# Editing a minibinder against oxepin-CoA hydrolase

The starting design was a 66-residue, three-helix minibinder, modelled against a sequence from oxepin-CoA hydrolase/3-oxo-5,6-dehydrosuberyl-CoA semialdehyde dehydrogenase. Every structure and effect on binding here was computed, not measured.

Target sequence: MNQQQVNFLKNEAVFHLKHLAPDAKGSWGKMNGQQMVEHMAEMLKVANGRIHHAALPDKERMSKAYAWLMTDKPFRENTINPLLPEEPNPTEYNTMQQAIEAVQKELDHFFEVFESTPGLRIENPIFGNLNFEEQVQLLYKHFQHHLKQFGLINA

Starting binder: MTEDEKKALELLEKLERYIKEGKSKEEIYKAINEFVNAVMGDSPIDAKPRSPEISRRFYKIMKSRK

Predicted complex (target, then binder):
Amino acid sequence: MNQQQVNFLKNEAVFHLKHLAPDAKGSWGKMNGQQMVEHMAEMLKVANGRIHHAALPDKERMSKAYAWLMTDKPFRENTINPLLPEEPNPTEYNTMQQAIEAVQKELDHFFEVFESTPGLRIENPIFGNLNFEEQVQLLYKHFQHHLKQFGLINA
Amino acid sequence: MTEDEKKALELLEKLERYIKEGKSKEEIYKAINEFVNAVMGDSPIDAKPRSPEISRRFYKIMKSRK
């Protein structure tokens, strides 16, 4: 965890989304551009505590997932989330601009919640009960993954 | 249907049955764990491919739980 990841999330990640067409196709996966942006907003709601998902019960698997999180390894292309359907969710917002605003809103809330409550931990169903630095590490990997998926940053 | 998908479907049906029958929290968590282990295999973060139907049914269960 480092200040460069925080700076990326605060100042760069959302900027990359502003030029993405809502019907853009990624280099892998089944989501279009707006579905990906709305997926990121949903994942931010888990990170900032607005949505709660119960932890998966296998503690050994969670421990190994946490160890992976602490490495610099990126998500594999075509990574399959055990909790989500492979088919994309229908979009909730009428426009890409609204979807991008939702990402910014939930990202701002993430930083507000952790800044206002020292020592806060929020449960992630795959990775465990994560503090600020661990959540930033996960969000960074996740944003990098999807931005690369749509060619918005260098692979 | 692959053997991996057949096993995942069997465990999903067991989980759905346990919920319908009102099994204990611990019994339901064990059934969830069996399903997750079958779909994750050796990977701690990355699931095996599976049919969209299996994924949707599991997601519905997990979304409804707190």

The binder's second helix lay against target Leu56 through Arg61. The following loop ran past target Ala65, Trp68 and Phe127 to the stretch from Arg76 to Pro82, and the third helix covered target Leu83 through Glu87. Each trial made one edit to the parent, meaning the best design so far.

## The helices and the middle of the loop

Trial 1 changed binder asparagine 37 to aspartate, and the predicted verdict was detrimental. Asn37 had hydrogen-bonded to target Asp58 and Arg61, whereas the variant could not be placed reliably. A negative charge beside Asp58 may have been unwelcome.

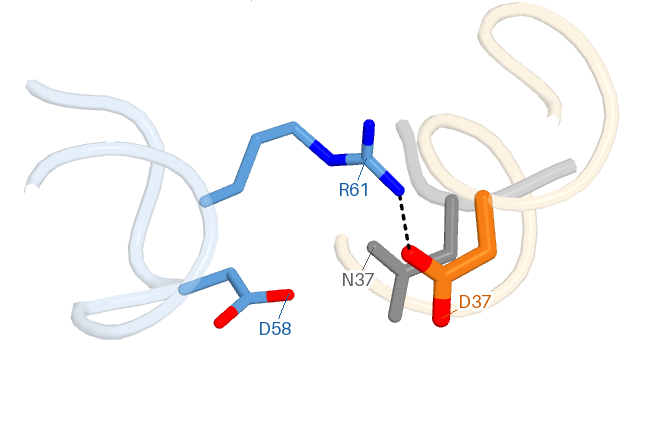
Asparagine 37 to aspartate, with the old side chain gray, the new one orange, and target Asp58 and Arg61 blue. The close-ups each come from a single predicted structure, whose polar contacts are dashed; the text counts only contacts that most of the models share.

With binder alanine 8 changed to glutamine in trial 2, predicted binding was reduced. This first-helix position had no consistent contact with the target, so the contacts did not explain why the variant's placement became uncertain.

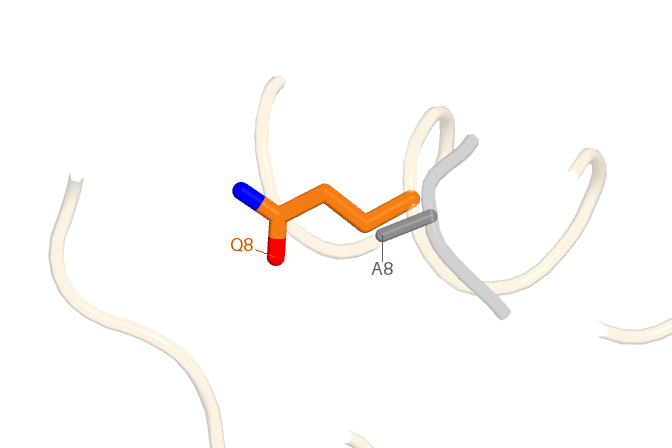
Alanine 8 to glutamine, with no target residue near enough to draw.

Trial 3, binder aspartate 46 to proline, was classed as strongly affinity-reducing in the prediction. Asp46 had formed a salt bridge with target Arg76, touched Thr79 and hydrogen-bonded to the Ile80 backbone. The variant had no dependable pose, plausibly because proline removed the charge and restricted the loop's backbone.

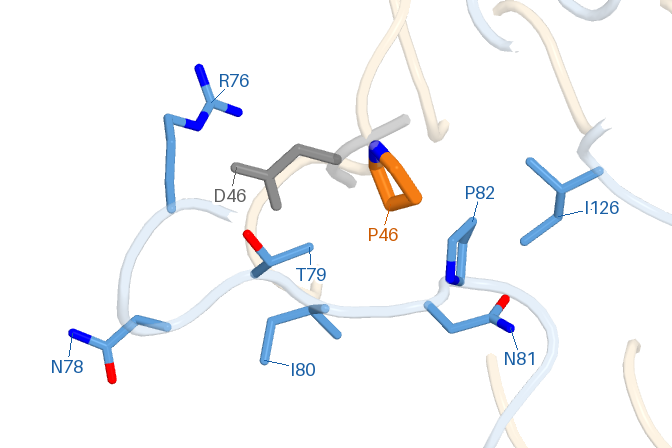
Aspartate 46 to proline, near target Arg76, Thr79 and Ile80.

Next to the parent, trial 4's variant, binder tyrosine 29 to aspartate, was predicted to bind far better and was carried forward. Tyrosine had only grazed target Pro57, while aspartate rested against it. Binder Val36 gained contact with target Arg61, binder Phe58 with target Leu56, and binder Arg50 with the target's Leu84 backbone, although binder Tyr59 left target Pro85. The shorter side chain may have let the second helix settle closer.

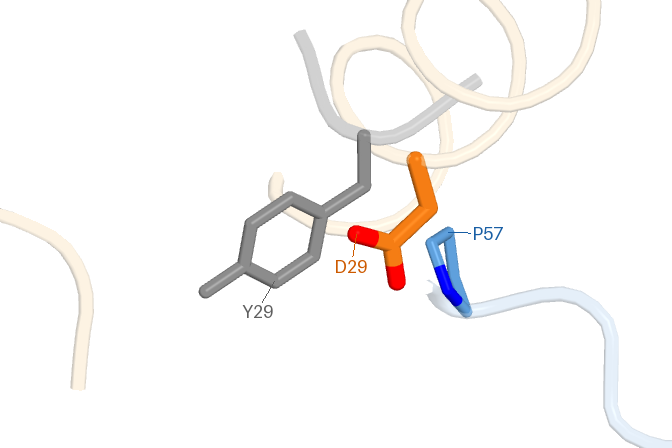
Tyrosine 29 to aspartate, beside target Pro57.

## The loop and the helix leading into it

Trial 5 took binder alanine 47 to tryptophan, with a strongly detrimental computed verdict. Both residues made a backbone hydrogen bond with target Ile80 and touched Ile80 and Pro82. The losses lay elsewhere, including binder Met40's contact with target Pro82 and binder Arg50's bond to target Leu84, suggesting that the large ring displaced its neighbours.

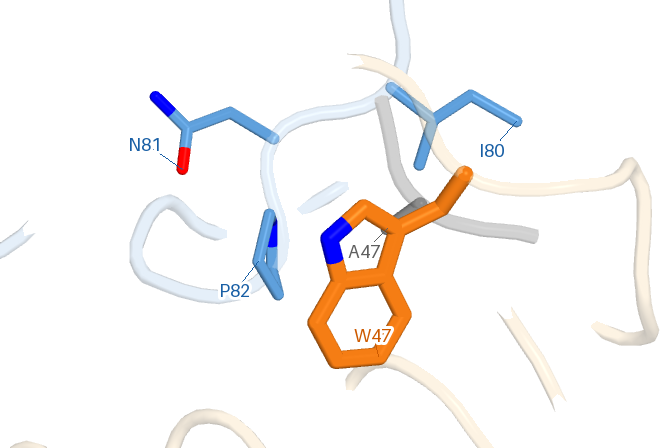
Alanine 47 to tryptophan, alongside target Ile80, Asn81 and Pro82.

With binder serine 43 changed to tyrosine in trial 6, expected binding fell sharply. Serine's backbone had hydrogen-bonded to target Arg61. Tyrosine instead bonded to target Trp68 and lay against both it and Arg76. Those new contacts apparently could not make up for disturbing the loop's original seating.

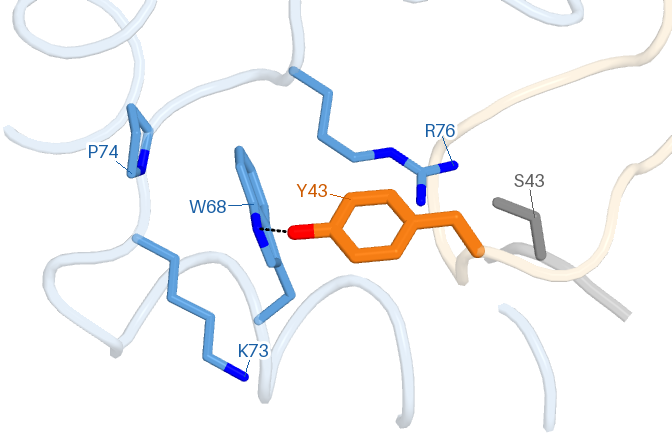
Serine 43 to tyrosine, with target Trp68, Lys73, Pro74 and Arg76.

Trial 7, binder aspartate 46 to leucine, came out as strongly affinity-reducing in the model. Leucine still touched target Thr79, but lost the salt bridge to Arg76 and the hydrogen bonds to Thr79 and Ile80. Roughly similar size seemed a poor substitute for the carboxylate.

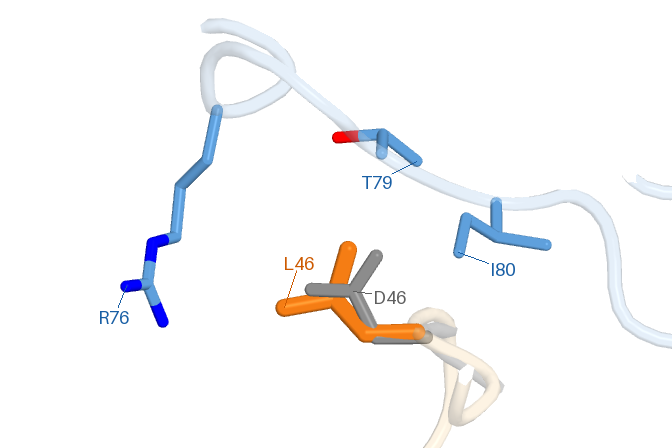
Aspartate 46 to leucine, facing target Arg76, Thr79 and Ile80.

In trial 8, binder asparagine 37 to histidine was predicted to bind about as well as the parent, which was retained. Histidine merely brushed target Arg61, where asparagine had made a hydrogen bond. That bond therefore looked dispensable, consistent with charge having been aspartate's problem, although that edit had a different parent.

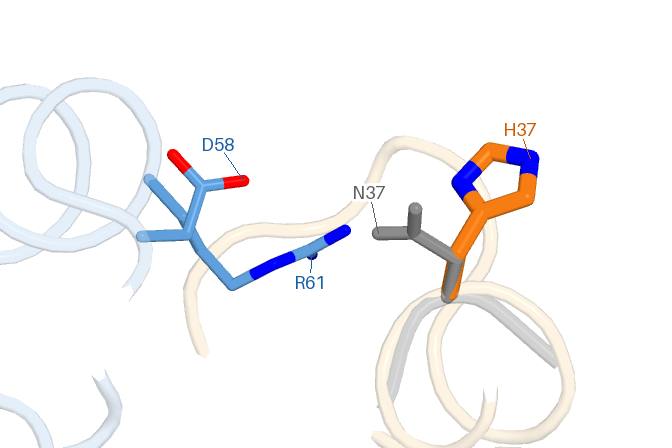
Asparagine 37 to histidine, near target Asp58 and Arg61.

Trial 9 changed binder proline 49 to tryptophan, and the modelled effect was detrimental. Proline had nestled against target Ile80, which tryptophan hardly reached. Despite some new contacts elsewhere, binder Arg50 lost its hold on target Pro82 and binder Met40 left target Arg61, suggesting a shifted loop.

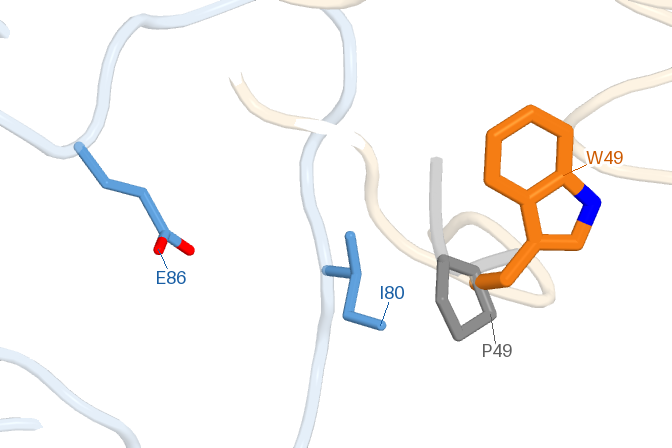
Proline 49 to tryptophan, with target Ile80 and Glu86.

With binder arginine 50 changed to tyrosine in trial 10, predicted binding weakened. Arginine had hydrogen-bonded to the backbone of target Asn81, Pro82 and Leu84, while tyrosine only skimmed Ile80 and Pro82. Arginine's guanidinium group can donate to several carbonyls at once, which tyrosine's hydroxyl probably could not reproduce.

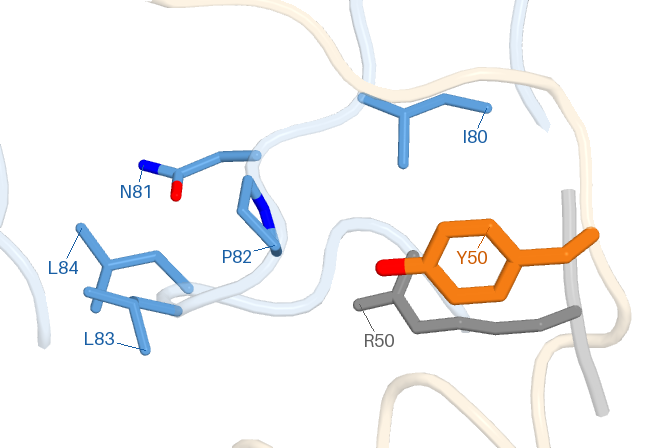
Arginine 50 to tyrosine, along target Ile80 through Leu84.

## Behind the interface and along the loop

Trial 11 repeated binder alanine 8 to glutamine, now predicted to be affinity-enhancing, and this variant became the parent. Position 8 still made no lasting target contact. However, binder Arg50 gained a salt bridge and backbone hydrogen bond with target Glu86, while contacts with target Leu56 and His53 were lost elsewhere. The effect was presumably indirect and dependent on binder Asp29, the only sequence difference from trial 2.

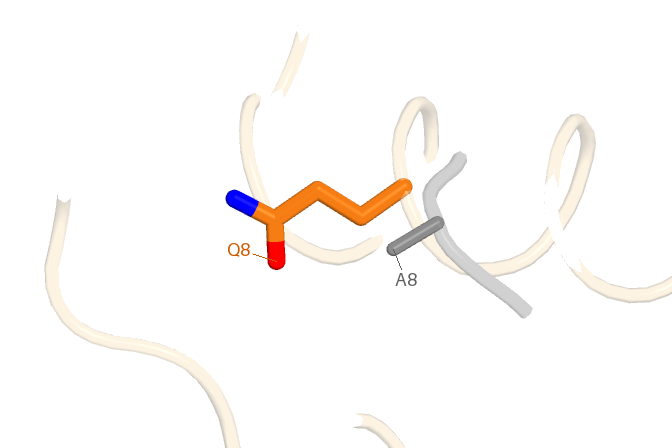
Alanine 8 to glutamine, with no target residue within drawing range.

Compared with the parent, trial 12's binder isoleucine 45 to methionine variant was expected to bind far worse. Isoleucine had sat among target Ala65, Trp68 and Phe127, but the variant's placement was unreliable. Both residues are hydrophobic, so this patch seemingly preferred a compact, branched side chain to a long, flexible one.

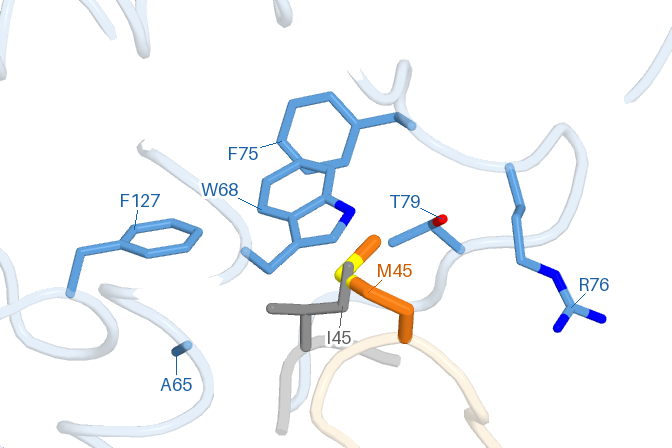
Isoleucine 45 to methionine, among target Ala65, Trp68 and Phe127.

Trial 13 took binder proline 44 to aspartate, and the predicted verdict was strongly detrimental. Proline had touched target Lys64 and Ala65, while aspartate kept only Lys64, without forming a salt bridge. Losing the ring probably cost both nonpolar contact and loop rigidity.

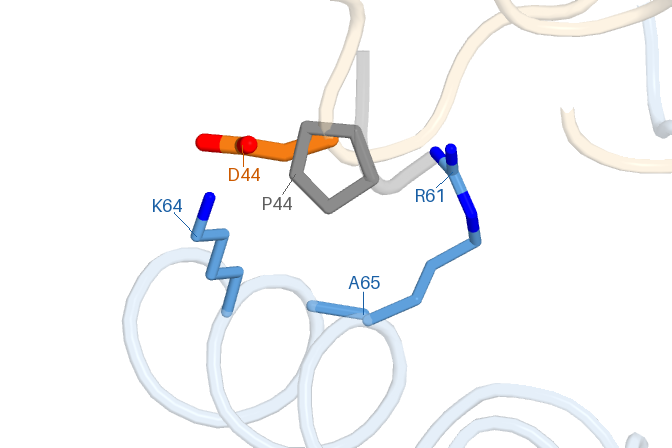
Proline 44 to aspartate, beside target Arg61, Lys64 and Ala65.

With binder proline 49 changed to valine in trial 14, computed binding dropped steeply. Its contact with target Ile80 disappeared, as did binder Arg50's bonds to the backbone of target Pro82 and Leu84. Since small and large replacements both disturbed Arg50, proline likely helped orient that neighbour.

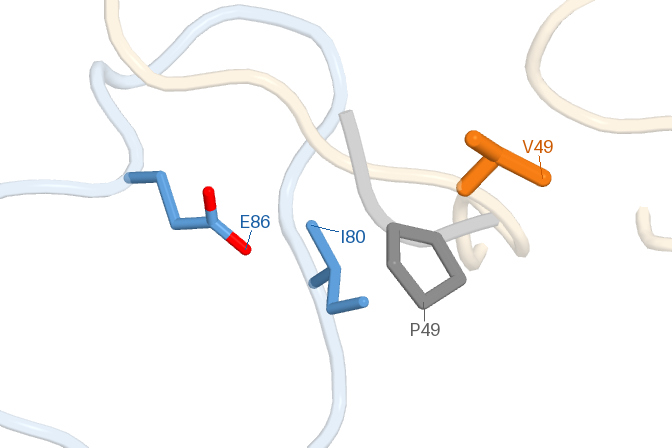
Proline 49 to valine, near target Ile80 and Glu86.

## From target Pro57 to Arg76

Trial 15, binder glycine 41 to glutamate, was classed as affinity-enhancing in the prediction and was carried forward. Both residues hydrogen-bonded through their backbone to target Arg61, so the contacts did not explain the gain. Reduced flexibility or longer-range attraction to the arginine may have contributed.

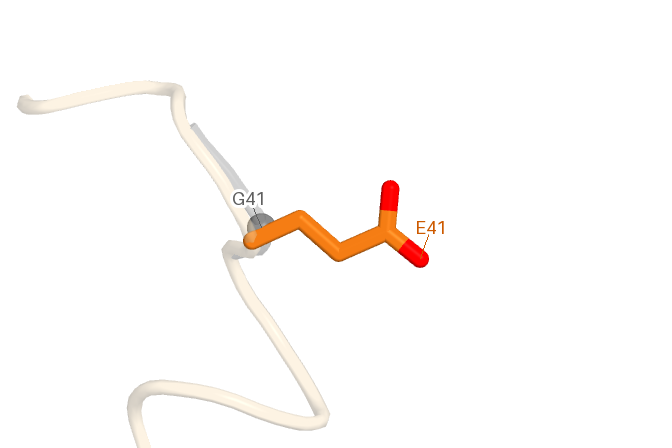
Glycine 41 to glutamate, with no target residue drawn.

Next to this parent, trial 16's binder serine 43 to glycine variant was predicted to bind far worse. Its backbone bond to target Arg61 faded to a glancing contact. Binder Val36 and Glu41 also lost Arg61, and binder Pro44 lost target Ala65. Glycine's freedom may have loosened a turn that serine had supported.

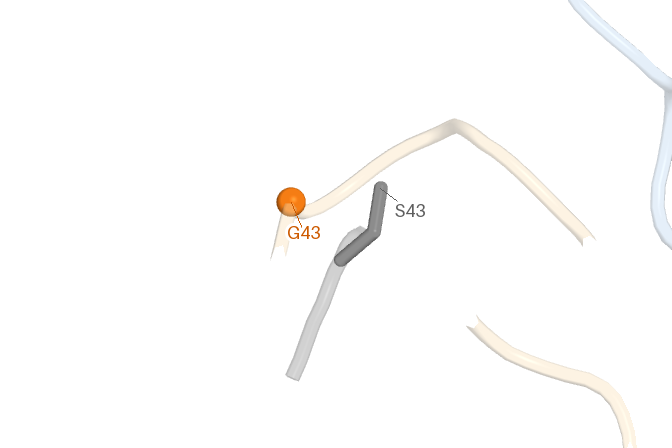
Serine 43 to glycine, shown without target residues.

Trial 17 changed binder aspartate 29 to leucine, with a strongly detrimental modelled result. Like the original tyrosine, leucine scarcely met target Pro57. Binder Asn33 lost its bond to target Asp58, and binder Val36 and Glu41 lost target Arg61. Larger, more hydrophobic residues here apparently seated the helix less well.

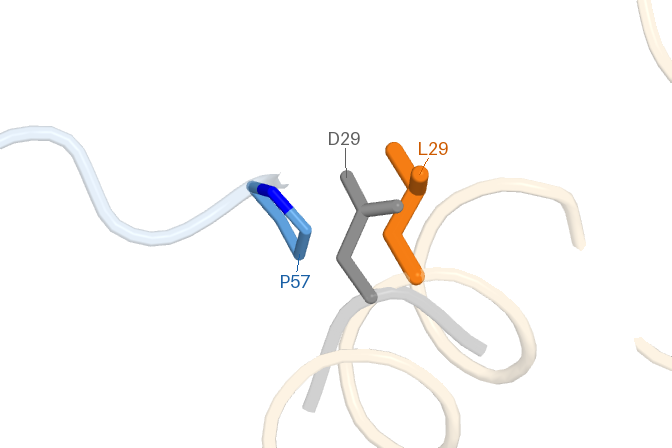
Aspartate 29 to leucine, next to target Pro57.

With binder aspartate 46 changed to leucine again in trial 18, predicted binding was greatly reduced. The parent's aspartate had linked target Arg76, Thr79 and Ile80, and this time the variant had no trustworthy pose. The edits adopted since trial 7 seemingly had not eased the dependence on those polar contacts.

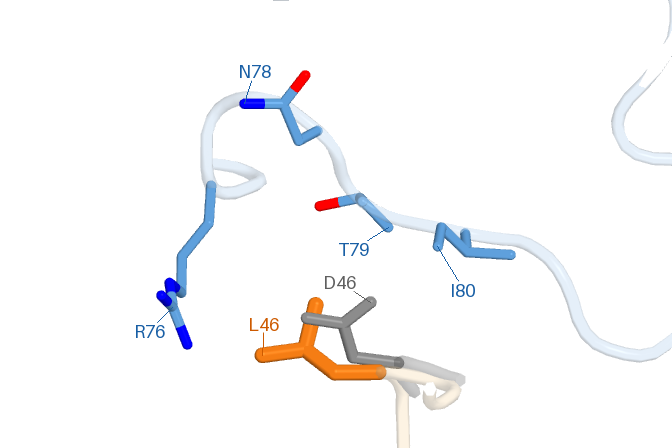
Aspartate 46 to leucine, with target Arg76, Asn78, Thr79 and Ile80.

## The whole interface

The best design combined alanine 8 to glutamine, tyrosine 29 to aspartate and glycine 41 to glutamate. It had a confidently modelled interface and was predicted to bind far better than the start.

Final binder: MTEDEKKQLELLEKLERYIKEGKSKEEIDKAINEFVNAVMEDSPIDAKPRSPEISRRFYKIMKSRK

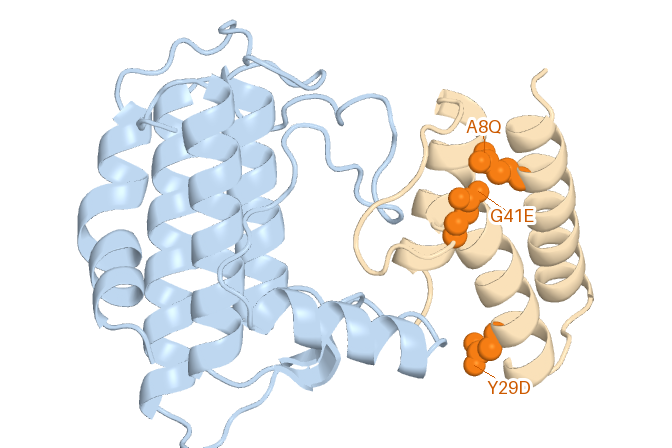
The final complex, with the target pale blue, the binder pale orange and the changed side chains as orange spheres.

The predictions favored a precisely shaped binder loop. It needed Pro44 against target Lys64 and Ala65, branched Ile45 at target Trp68 and Phe127, acidic Asp46 facing target Arg76, and Arg50 donating hydrogen bonds to the target backbone around Pro82. Small binder residues Ser43 and Ala47, together with rigid Pro49, appeared to support that arrangement.

Around this core, the predictions favored short, polar aspartate at binder position 29, glutamate over glycine at 41, and glutamine at 8 once Asp29 was present. Position 37 accepted asparagine or histidine. The third helix rested on the target's loop from Leu83 to Asn89, but its preferences went untested.

The edits to avoid, by these predictions, were aromatic replacements at binder positions 43, 47, 49 and 50, glycine at 43, methionine at 45, aspartate at 37, bulky hydrophobic residues at 29, and removal of Pro44, Pro49 or the Asp46 carboxylate.